How does a small helical protein hold on to a patch of hydrophobic side chains ringed by charges, amides and exposed backbone? It has to cover the greasy part without leaving polar groups stranded, and that was the problem posed by this site on a DUF4440 domain-containing protein from Actinomycetota.

Target sequence: MSAQDDAELVRRGYEAFIAGDMEWLNEHLHENVVWHVPGHNVTSGDYRGREDVLGFFAKAVQLALPEFEMHDIVASDDHVVALTTIRWRRNDNGETFQDRIGQVFHLLEGQVVEVWTMGEDLAGYDRFLEGAPA

Starting binder, an 82-residue minibinder: MSRSERILKELLEELEKAKDEDEVIEVLEKALDYYEEATESNEELTAKEKFALAFILAKAQRKFGSPEIREIAEKIAKLINR

Predicted starting complex, target first:
């Protein structure tokens, strides 16, 4: 697979996510995938394996739906980096949050095997997912 | 693809085509009816089913965020999260 093929696969992954395409997402997660979710919120942590990662997706979507503004997707031999602005809206109250996000994907033979996420305002996202102060 | 997964895919397509609140409610009521039966048999939802169902709930609320839709969505969310 070329770097360009890897970047296109990641682009398709964002499209599959916003379409709710569970089959495509499951098929393109490596069986040993590790998804690292930063921060200190109810979704934060490491998710290992397809089921665990899809469970993270379900948990996240129950809290807020994202919309992605893709700025660029760049790839090397080893990694794909997606540069986005993500805008979330909470399902329960309609509050919004946005941040500039870099997601780093490691692919193996057309499947995502590891993901890191970096954001400009992780603390803001933590507060957004927790809602009003407890 | 399981029967449950086919139902979820069809419900998502119906939701995308829904033109008013009543059609969105109909989609959610179909999901609730089907998955209440599954919980009575103590079957666990798969990760794919949980994601697809969670996505349907979120989209429905986004499309028509009425109190009635939120109430049905909360019932279904309890099935997902139990």
């Amino acid at each position: 697979m070329s770097a360009q093929d890897d970047a296109e696969l990641v682009r398709r992954g964002y499209e599959a996510f916003i379409a709710g395409d569970m089959e495509w997402l499951n098929e393109h997660l490596h069986e040993n995938v590790v998804w690292h979710v930063p921060g200190h919120n109810v979704t934060s942590g490491d998710y290992r394996g397809r089921e665990d990662v899809l469970g993270f997706f379900a948990k996240a979507v129950q809290l807020a739906l994202p919309e992605f503004e893709m700025h660029d997707i760049v790839a090397s031999d080893d990694h794909v980096v997606a540069l986005t602005t993500i805008r979330w809206r909470r399902n329960d109250n309609g509050e919004t949050f946005q941040d500039r996000i870099g997601q780093v994907f490691h692919l193996l033979e057309g499947q995502v095997v590891e993901v890191w996420t970096m954001g400009e305002d992780l603390a803001g996202y933590d507060r957004f997912l927790e809602g009003a102060p407890a | 693809m399981s029967r449950s997964e086919r139902i979820l895919k069809e419900l998502l397509e119906e939701l995308e085509k829904a033109k008013d609140e009543d059609e969105v409610i109909e989609v959610l009521e179909k999901a609730l009816d089907y998955y209440e039966e599954a919980t009575e048999s103590n079957e666990e939802l798969t990760a794919k089913e949980k994601f697809a169902l969670a996505f349907i709930l979120a989209k429905a609320q986004r499309k028509f965020g009425s109190p009635e839709i939120r109430e049905i969505a909360e019932k279904i969310a309890k099935l997902i999260n139990r």

Every structure and binding effect described here was predicted by computer rather than measured. The binder's third helix lay across the site, with its first and fourth helices touching the edges. Each variant was built on and compared with the best design so far, which I call the template.

The first mutation was Ala58→Met, at a third-helix alanine that rested against the target's Leu65. The substitution reduced predicted affinity. Methionine kept that contact and also reached the target's Val61, Gln62 and Asn91, so touching more residues did not pay. Perhaps the longer side chain crowded a spot that alanine already fitted.

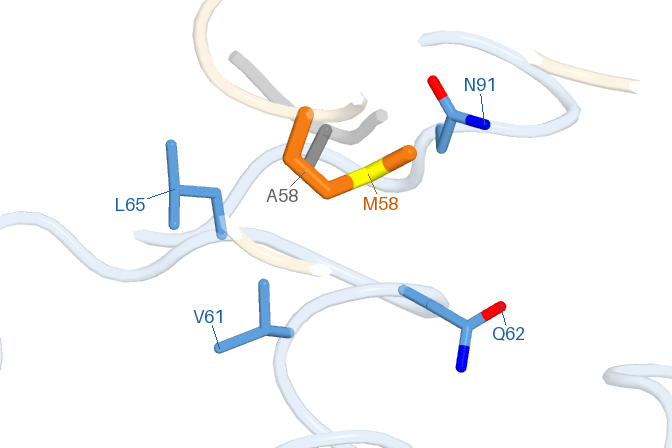
Ala58→Met beside the target's Val61, Gln62, Leu65 and Asn91, with the old side chain in gray, the new one in orange and target residues in blue. Here and below, any dashes link polar atoms that lie close in one sampled model; the text follows the consensus of the predictions, so the two can differ.

Next came Lys9→Glu + Ala54→Ser. Lys9, in the first helix, had no steady target contact, while Ala54, in the third, lay against the target's Ala58 and Gln62. In this model, the pair appeared to leave the binder better at binding, and it became the template. Ser54 kept both contacts and added a hydrogen bond to the target's Gln62, while Glu9 only grazed the target's Met22 and Glu23. A small hydroxyl beside an amide is an attractive explanation, though the mutations were not tested separately.

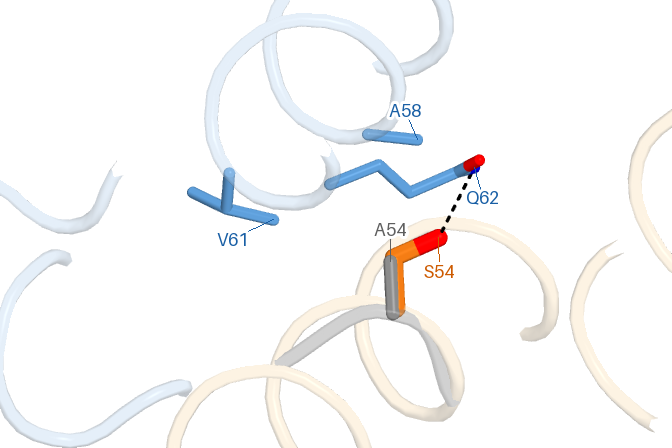
Ala54→Ser with the target's Ala58, Val61 and Gln62.

Ser54→Leu then replaced that hydrogen-bonding serine. Taken alone, this variant was predicted to bind far less tightly than the template. Leucine still touched the target's Ala58 and Gln62 but could not form the hydrogen bond, and its bulk probably suited this close approach poorly.

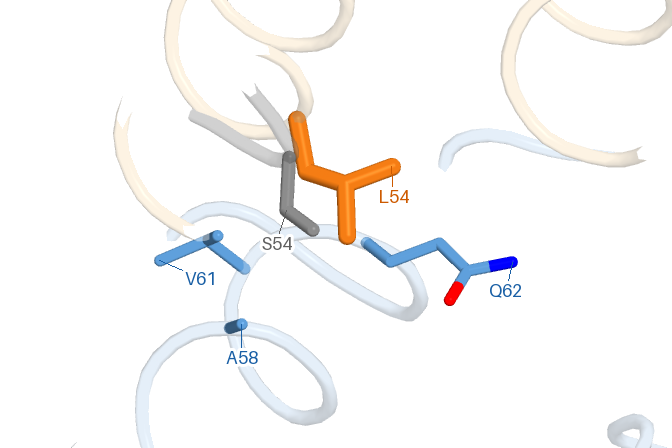
Ser54→Leu with the target's Ala58, Val61 and Gln62.

Ala47→Val + Lys59→Asn altered third-helix residues on opposite sides of the patch. Ala47 had touched the target's Glu51 and Leu54, and Lys59 the target's Leu65. Together the substitutions sharply reduced predicted affinity. Val47 kept the same partners, Asn59 scarcely reached Leu65, and the binder's Phe51 lost the target's Val61. Both new residues favor helices less than those they replaced, which may have mattered.

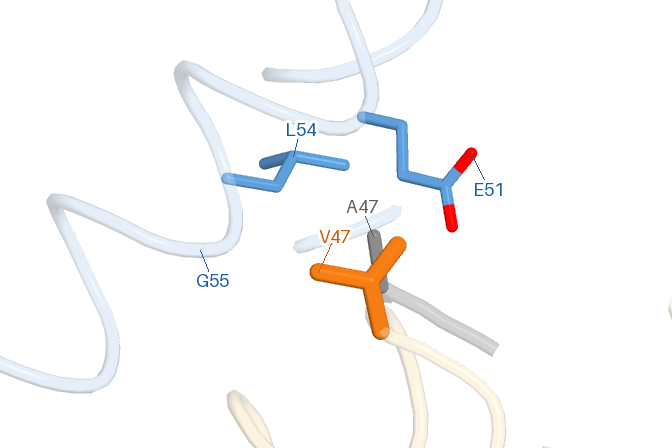
Ala47→Val with the target's Glu51, Leu54 and Gly55.

Lys59→Val changed only the lysine lying on the target's Leu65. In the model, it left the binder no better or worse at binding, so the template stayed. Valine made only glancing contact with Leu65. That contact therefore seemed dispensable, and its weakening was unlikely to explain the previous result by itself.

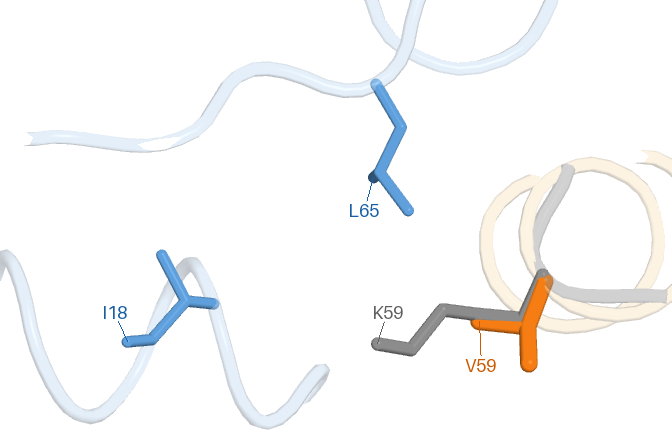
Lys59→Val with the target's Ile18 and Leu65.

Lys48→Phe involved a third-helix lysine that lay along the target's Met22, Glu23 and Asn26 and formed a salt bridge with Glu23. By prediction, this variant bound much less tightly than the template. The ring touched only Met22, and neighboring contacts shifted: the binder's Glu5 lost the target's Met22, and its Phe51 lost the target's Gly20. Lysine offers a slim hydrocarbon stem with a charged tip, which probably suited this half-greasy, half-polar edge better than a rigid ring.

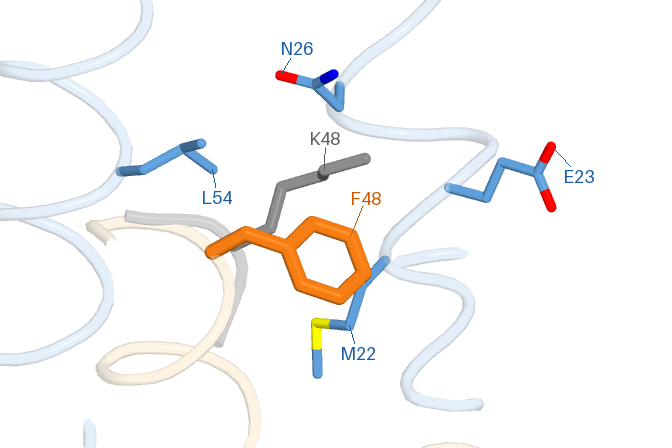
Lys48→Phe with the target's Met22, Glu23, Asn26 and Leu54.

Leu12→Ala shortened a first-helix residue that only brushed the target's Ala19 and Gly20. The substitution lowered computed affinity. Alanine made no steady contact, and the target's Val61 passed from the binder's Phe51 to its Phe55. The leucine may have helped position those rings, although so faint a contact says little about the cause.

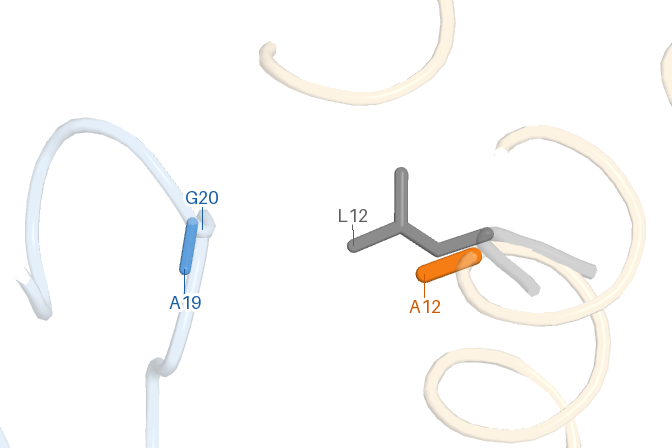
Leu12→Ala with the target's Ala19 and Gly20.

Asn81→Gln lengthened the fourth-helix amide that hydrogen-bonded to the target's Gln62. In this model, the binder appeared worse at binding. Gln81 lost the bond and merely skimmed the target's Gln62 and Ala134. Hydrogen bonds depend on distance and angle, so an extra methylene plausibly put the same chemical group in the wrong place.

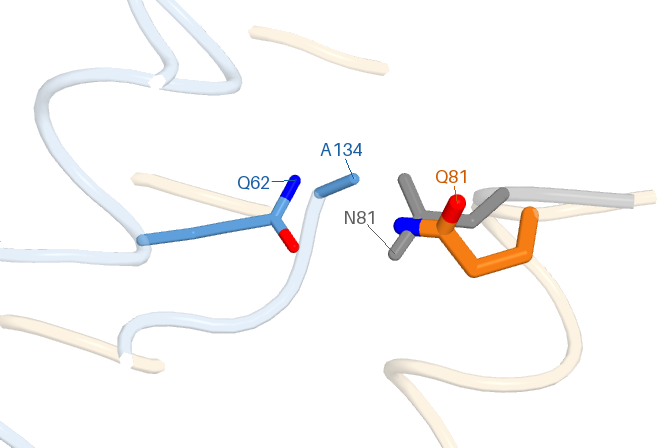
Asn81→Gln with the target's Gln62 and Ala134.

Glu49→Ala + Ala52→Asp changed third-helix residues near the target's Met22, which Glu49 grazed and Ala52 sat against. The variant was expected to bind far less tightly than the template. Ala49 had no steady contact, Asp52 hardly touched Met22, and the binder's Lys48 lost both its salt bridge to the target's Glu23 and its contact with Asn26. A carboxylate beside a methionine is the natural suspect, since burying charge is costly, but it was never tried alone.

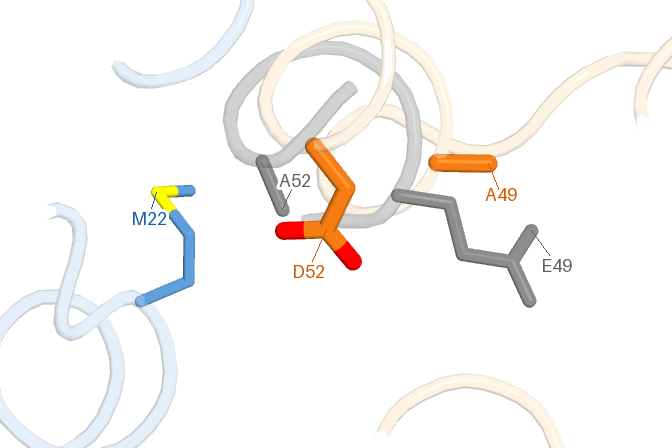
Glu49→Ala + Ala52→Asp with the target's Met22.

In Leu8→Val + Lys48→Tyr, the first-helix leucine had touched the target's Met22, and the lysine had spanned Met22, Glu23 and Asn26. The pair greatly reduced predicted affinity. Val8 fell out of steady contact, while Tyr48 kept only Met22. The resemblance to Phe48 suggested that a hydroxyl could not make a ring fit here, though the shorter residue at position 8 may also have contributed.

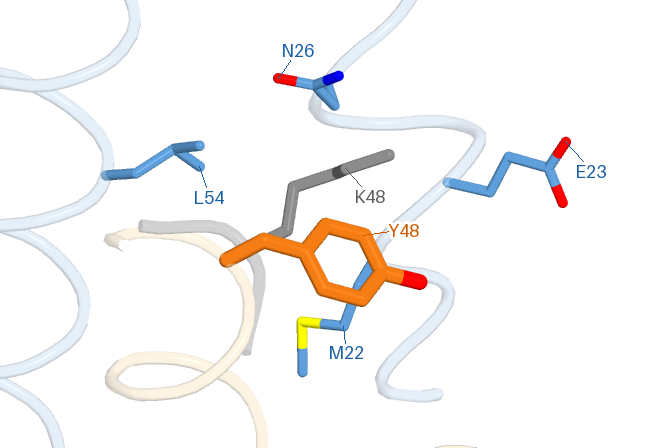
Lys48→Tyr with the target's Met22, Glu23, Asn26 and Leu54.

Ser54→Ala + Arg62→Lys removed the hydroxyl bonded to the target's Gln62 and changed an arginine farther along the third helix. That arginine had lain on the target's Leu65 and paired with Glu67, while sitting close to the like charge of the target's Arg89. The modelled binder came out worse at binding. Ala54 kept its packing without the hydrogen bond, and Lys62 kept the salt bridge but left Leu65. Either loss could have been responsible.

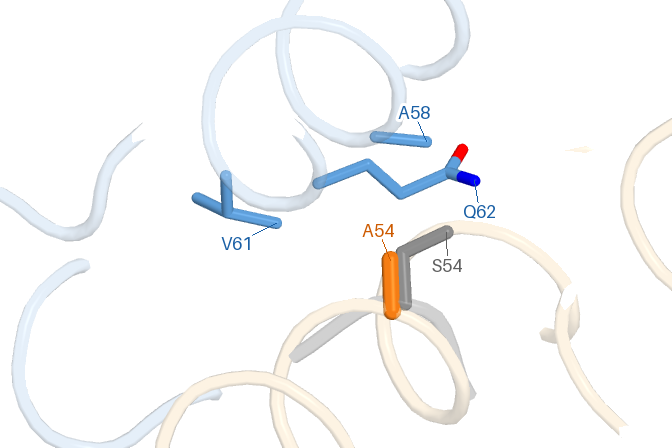
Ser54→Ala with the target's Ala58, Val61 and Gln62.

Phe51→Leu + Phe55→Ile exchanged the central rings of the third helix for aliphatic side chains. Phe51 had nestled among the target's Phe17, Gly20, Met22, Leu25, Phe57, Ala58 and Val61, while Phe55 covered the target's Ile18, Ala19, Gly20 and Leu65. The prediction was that this variant bound less tightly than the template. Leu51 reached only the target's Phe57 and Ala58, and Ile55 only Val61. The smaller residues apparently underfilled the patch, and a new hydrogen bond from the binder's Lys59 to the target's Ile18 backbone did not make up for it.

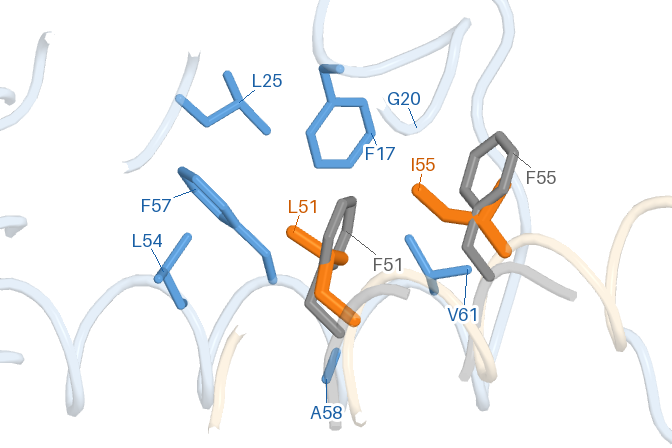
Phe51→Leu + Phe55→Ile with the target's Phe17, Gly20, Leu25, Leu54, Phe57, Ala58 and Val61.

Met1→Lys + Lys48→Trp changed both the terminal methionine, which lightly touched the target's Glu23, and the lysine salt-bridged to that glutamate. Predicted affinity fell steeply. Lys1 formed its own salt bridge to Glu23, while Trp48 touched only the target's Met22, with neighboring contacts shifting much as they had for the other rings. A charge supplied from the chain's end seemed unable to make up for an aromatic at position 48.

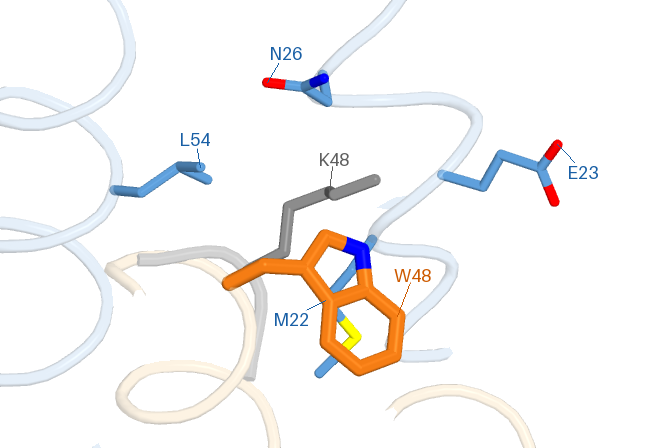
Lys48→Trp with the target's Met22, Glu23, Asn26 and Leu54.

Arg62→Ile replaced the arginine that sat by the target's Leu65, Glu67 and Arg89. In this model, it left the binder far worse at binding. Isoleucine kept only the Leu65 contact. The repulsion from Arg89 was gone, but so was the salt bridge, and a branched hydrocarbon presumably offered the polar surroundings nothing in exchange.

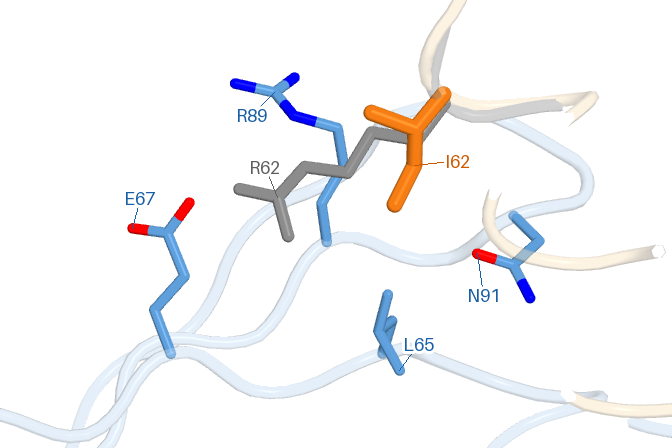
Arg62→Ile with the target's Leu65, Glu67, Arg89 and Asn91.

Phe55→Tyr added a hydroxyl to the ring covering the target's Ile18, Ala19, Gly20 and Leu65. Taken alone, the variant was expected to bind much less tightly than the template. Tyrosine kept those contacts, hydrogen-bonded to the Ile18 backbone and took over the target's Val61 from the binder's Phe51. The contacts do not explain so large a drop, though stripping water from the hydroxyl may have cost more than its bond returned.

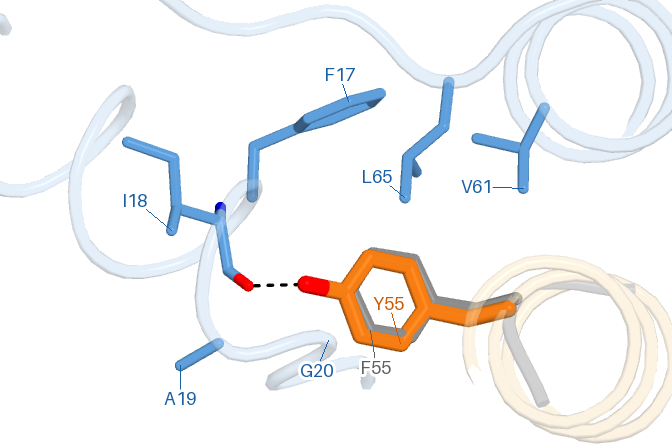
Phe55→Tyr with the target's Phe17, Ile18, Ala19, Gly20, Val61 and Leu65.

Glu9→Arg + Phe51→Gln reversed a charge at the fringe of the target's Met22 and Glu23 and replaced the ring seated among the target's Phe17, Leu25 and Phe57. The substitutions greatly reduced predicted affinity. No reliable arrangement of the complex emerged, so new contacts could not be assigned. A polar amide in the hydrophobic center was the likelier cause, although Arg9 could not be cleared.

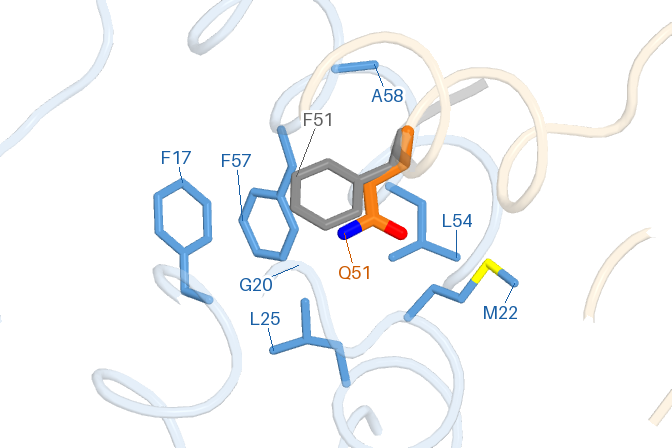
Phe51→Gln with the target's Phe17, Gly20, Met22, Leu25, Leu54, Phe57 and Ala58.

Lys48→Pro + Arg62→Met removed the binder's salt bridges to the target's Glu23 and Glu67. In the model, the binder appeared worse at binding. Pro48 touched the target's Met22, Asn26 and Leu54, and Met62 lay against the target's Leu65 and Arg89. The drop was milder than with any ring at position 48 or isoleucine at 62, hinting that shape mattered as well as charge.

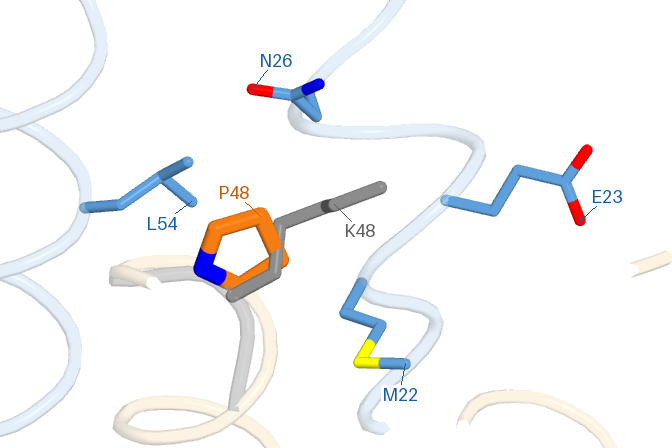
Lys48→Pro with the target's Met22, Glu23, Asn26 and Leu54.

Arg62→Gln put a neutral amide in place of the arginine that touched the target's Leu65, paired with Glu67 and neighbored Arg89. Taken alone, this variant was predicted to bind more tightly than the template, and it became the new one. The glutamine lay against the target's Leu65 and Arg89 and hydrogen-bonded to the Arg89 backbone and to Asn91, which the binder's Gln61 now touched too. The salt bridge was evidently expendable. Unlike isoleucine or methionine, glutamine could replace it with hydrogen bonds while also removing the repulsion.

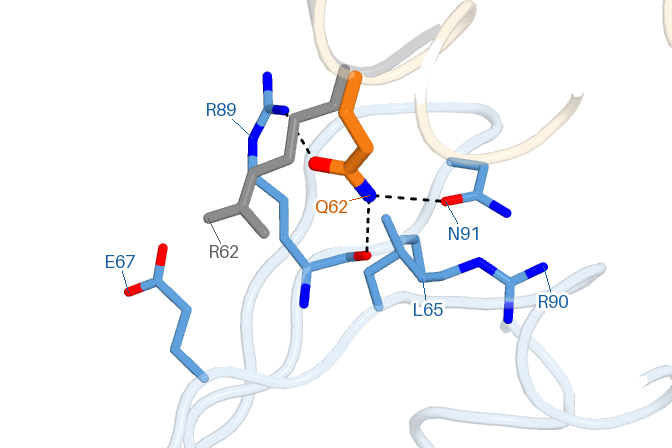
Arg62→Gln with the target's Leu65, Glu67, Arg89, Arg90 and Asn91.

That variant was the best overall, carrying Lys9→Glu + Ala54→Ser + Arg62→Gln. It was predicted to bind better than the starting design, with a confidently modelled interface.

Final binder: MSRSERILEELLEELEKAKDEDEVIEVLEKALDYYEEATESNEELTAKEKFALSFILAKAQQKFGSPEIREIAEKIAKLINR

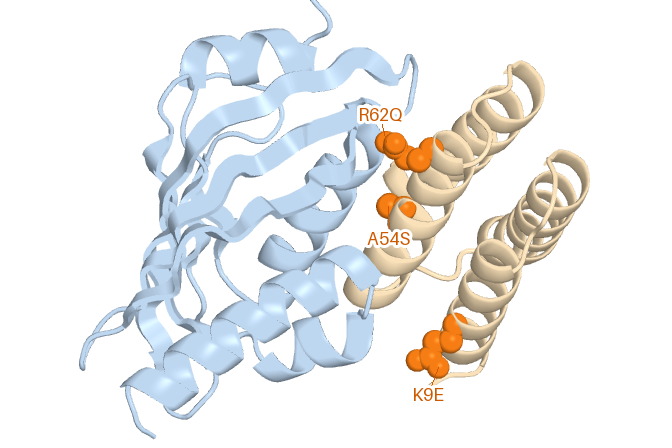
The whole final complex, with the target in pale blue, the binder in pale orange and the side chains that differ from the start as orange spheres.

For this target, the predictions favored phenylalanines at binder positions 51 and 55, covering the patch from the target's Phe17 and Met22 across to Val61 and Leu65. Around them they favored small residues: alanine at 58, serine at 54 and, on evidence from paired mutations only, alanines at 47 and 52. Leu12 was worth keeping despite its light contact, while position 59 tolerated valine.

At the rim, they favored polar groups with the right reach: the binder's Lys48 for the target's Glu23, Ser54 and Asn81 for the target's Gln62, and a glutamine at binder position 62 for the target's Arg89 backbone and Asn91. They argued against aromatic rings at 48, bulk at 54 or 58, a hydroxyl on the ring at 55 and a purely hydrophobic residue at 62. More tentatively, they also disfavored smaller or polar replacements for the central rings and an acid at 52 against the target's Met22.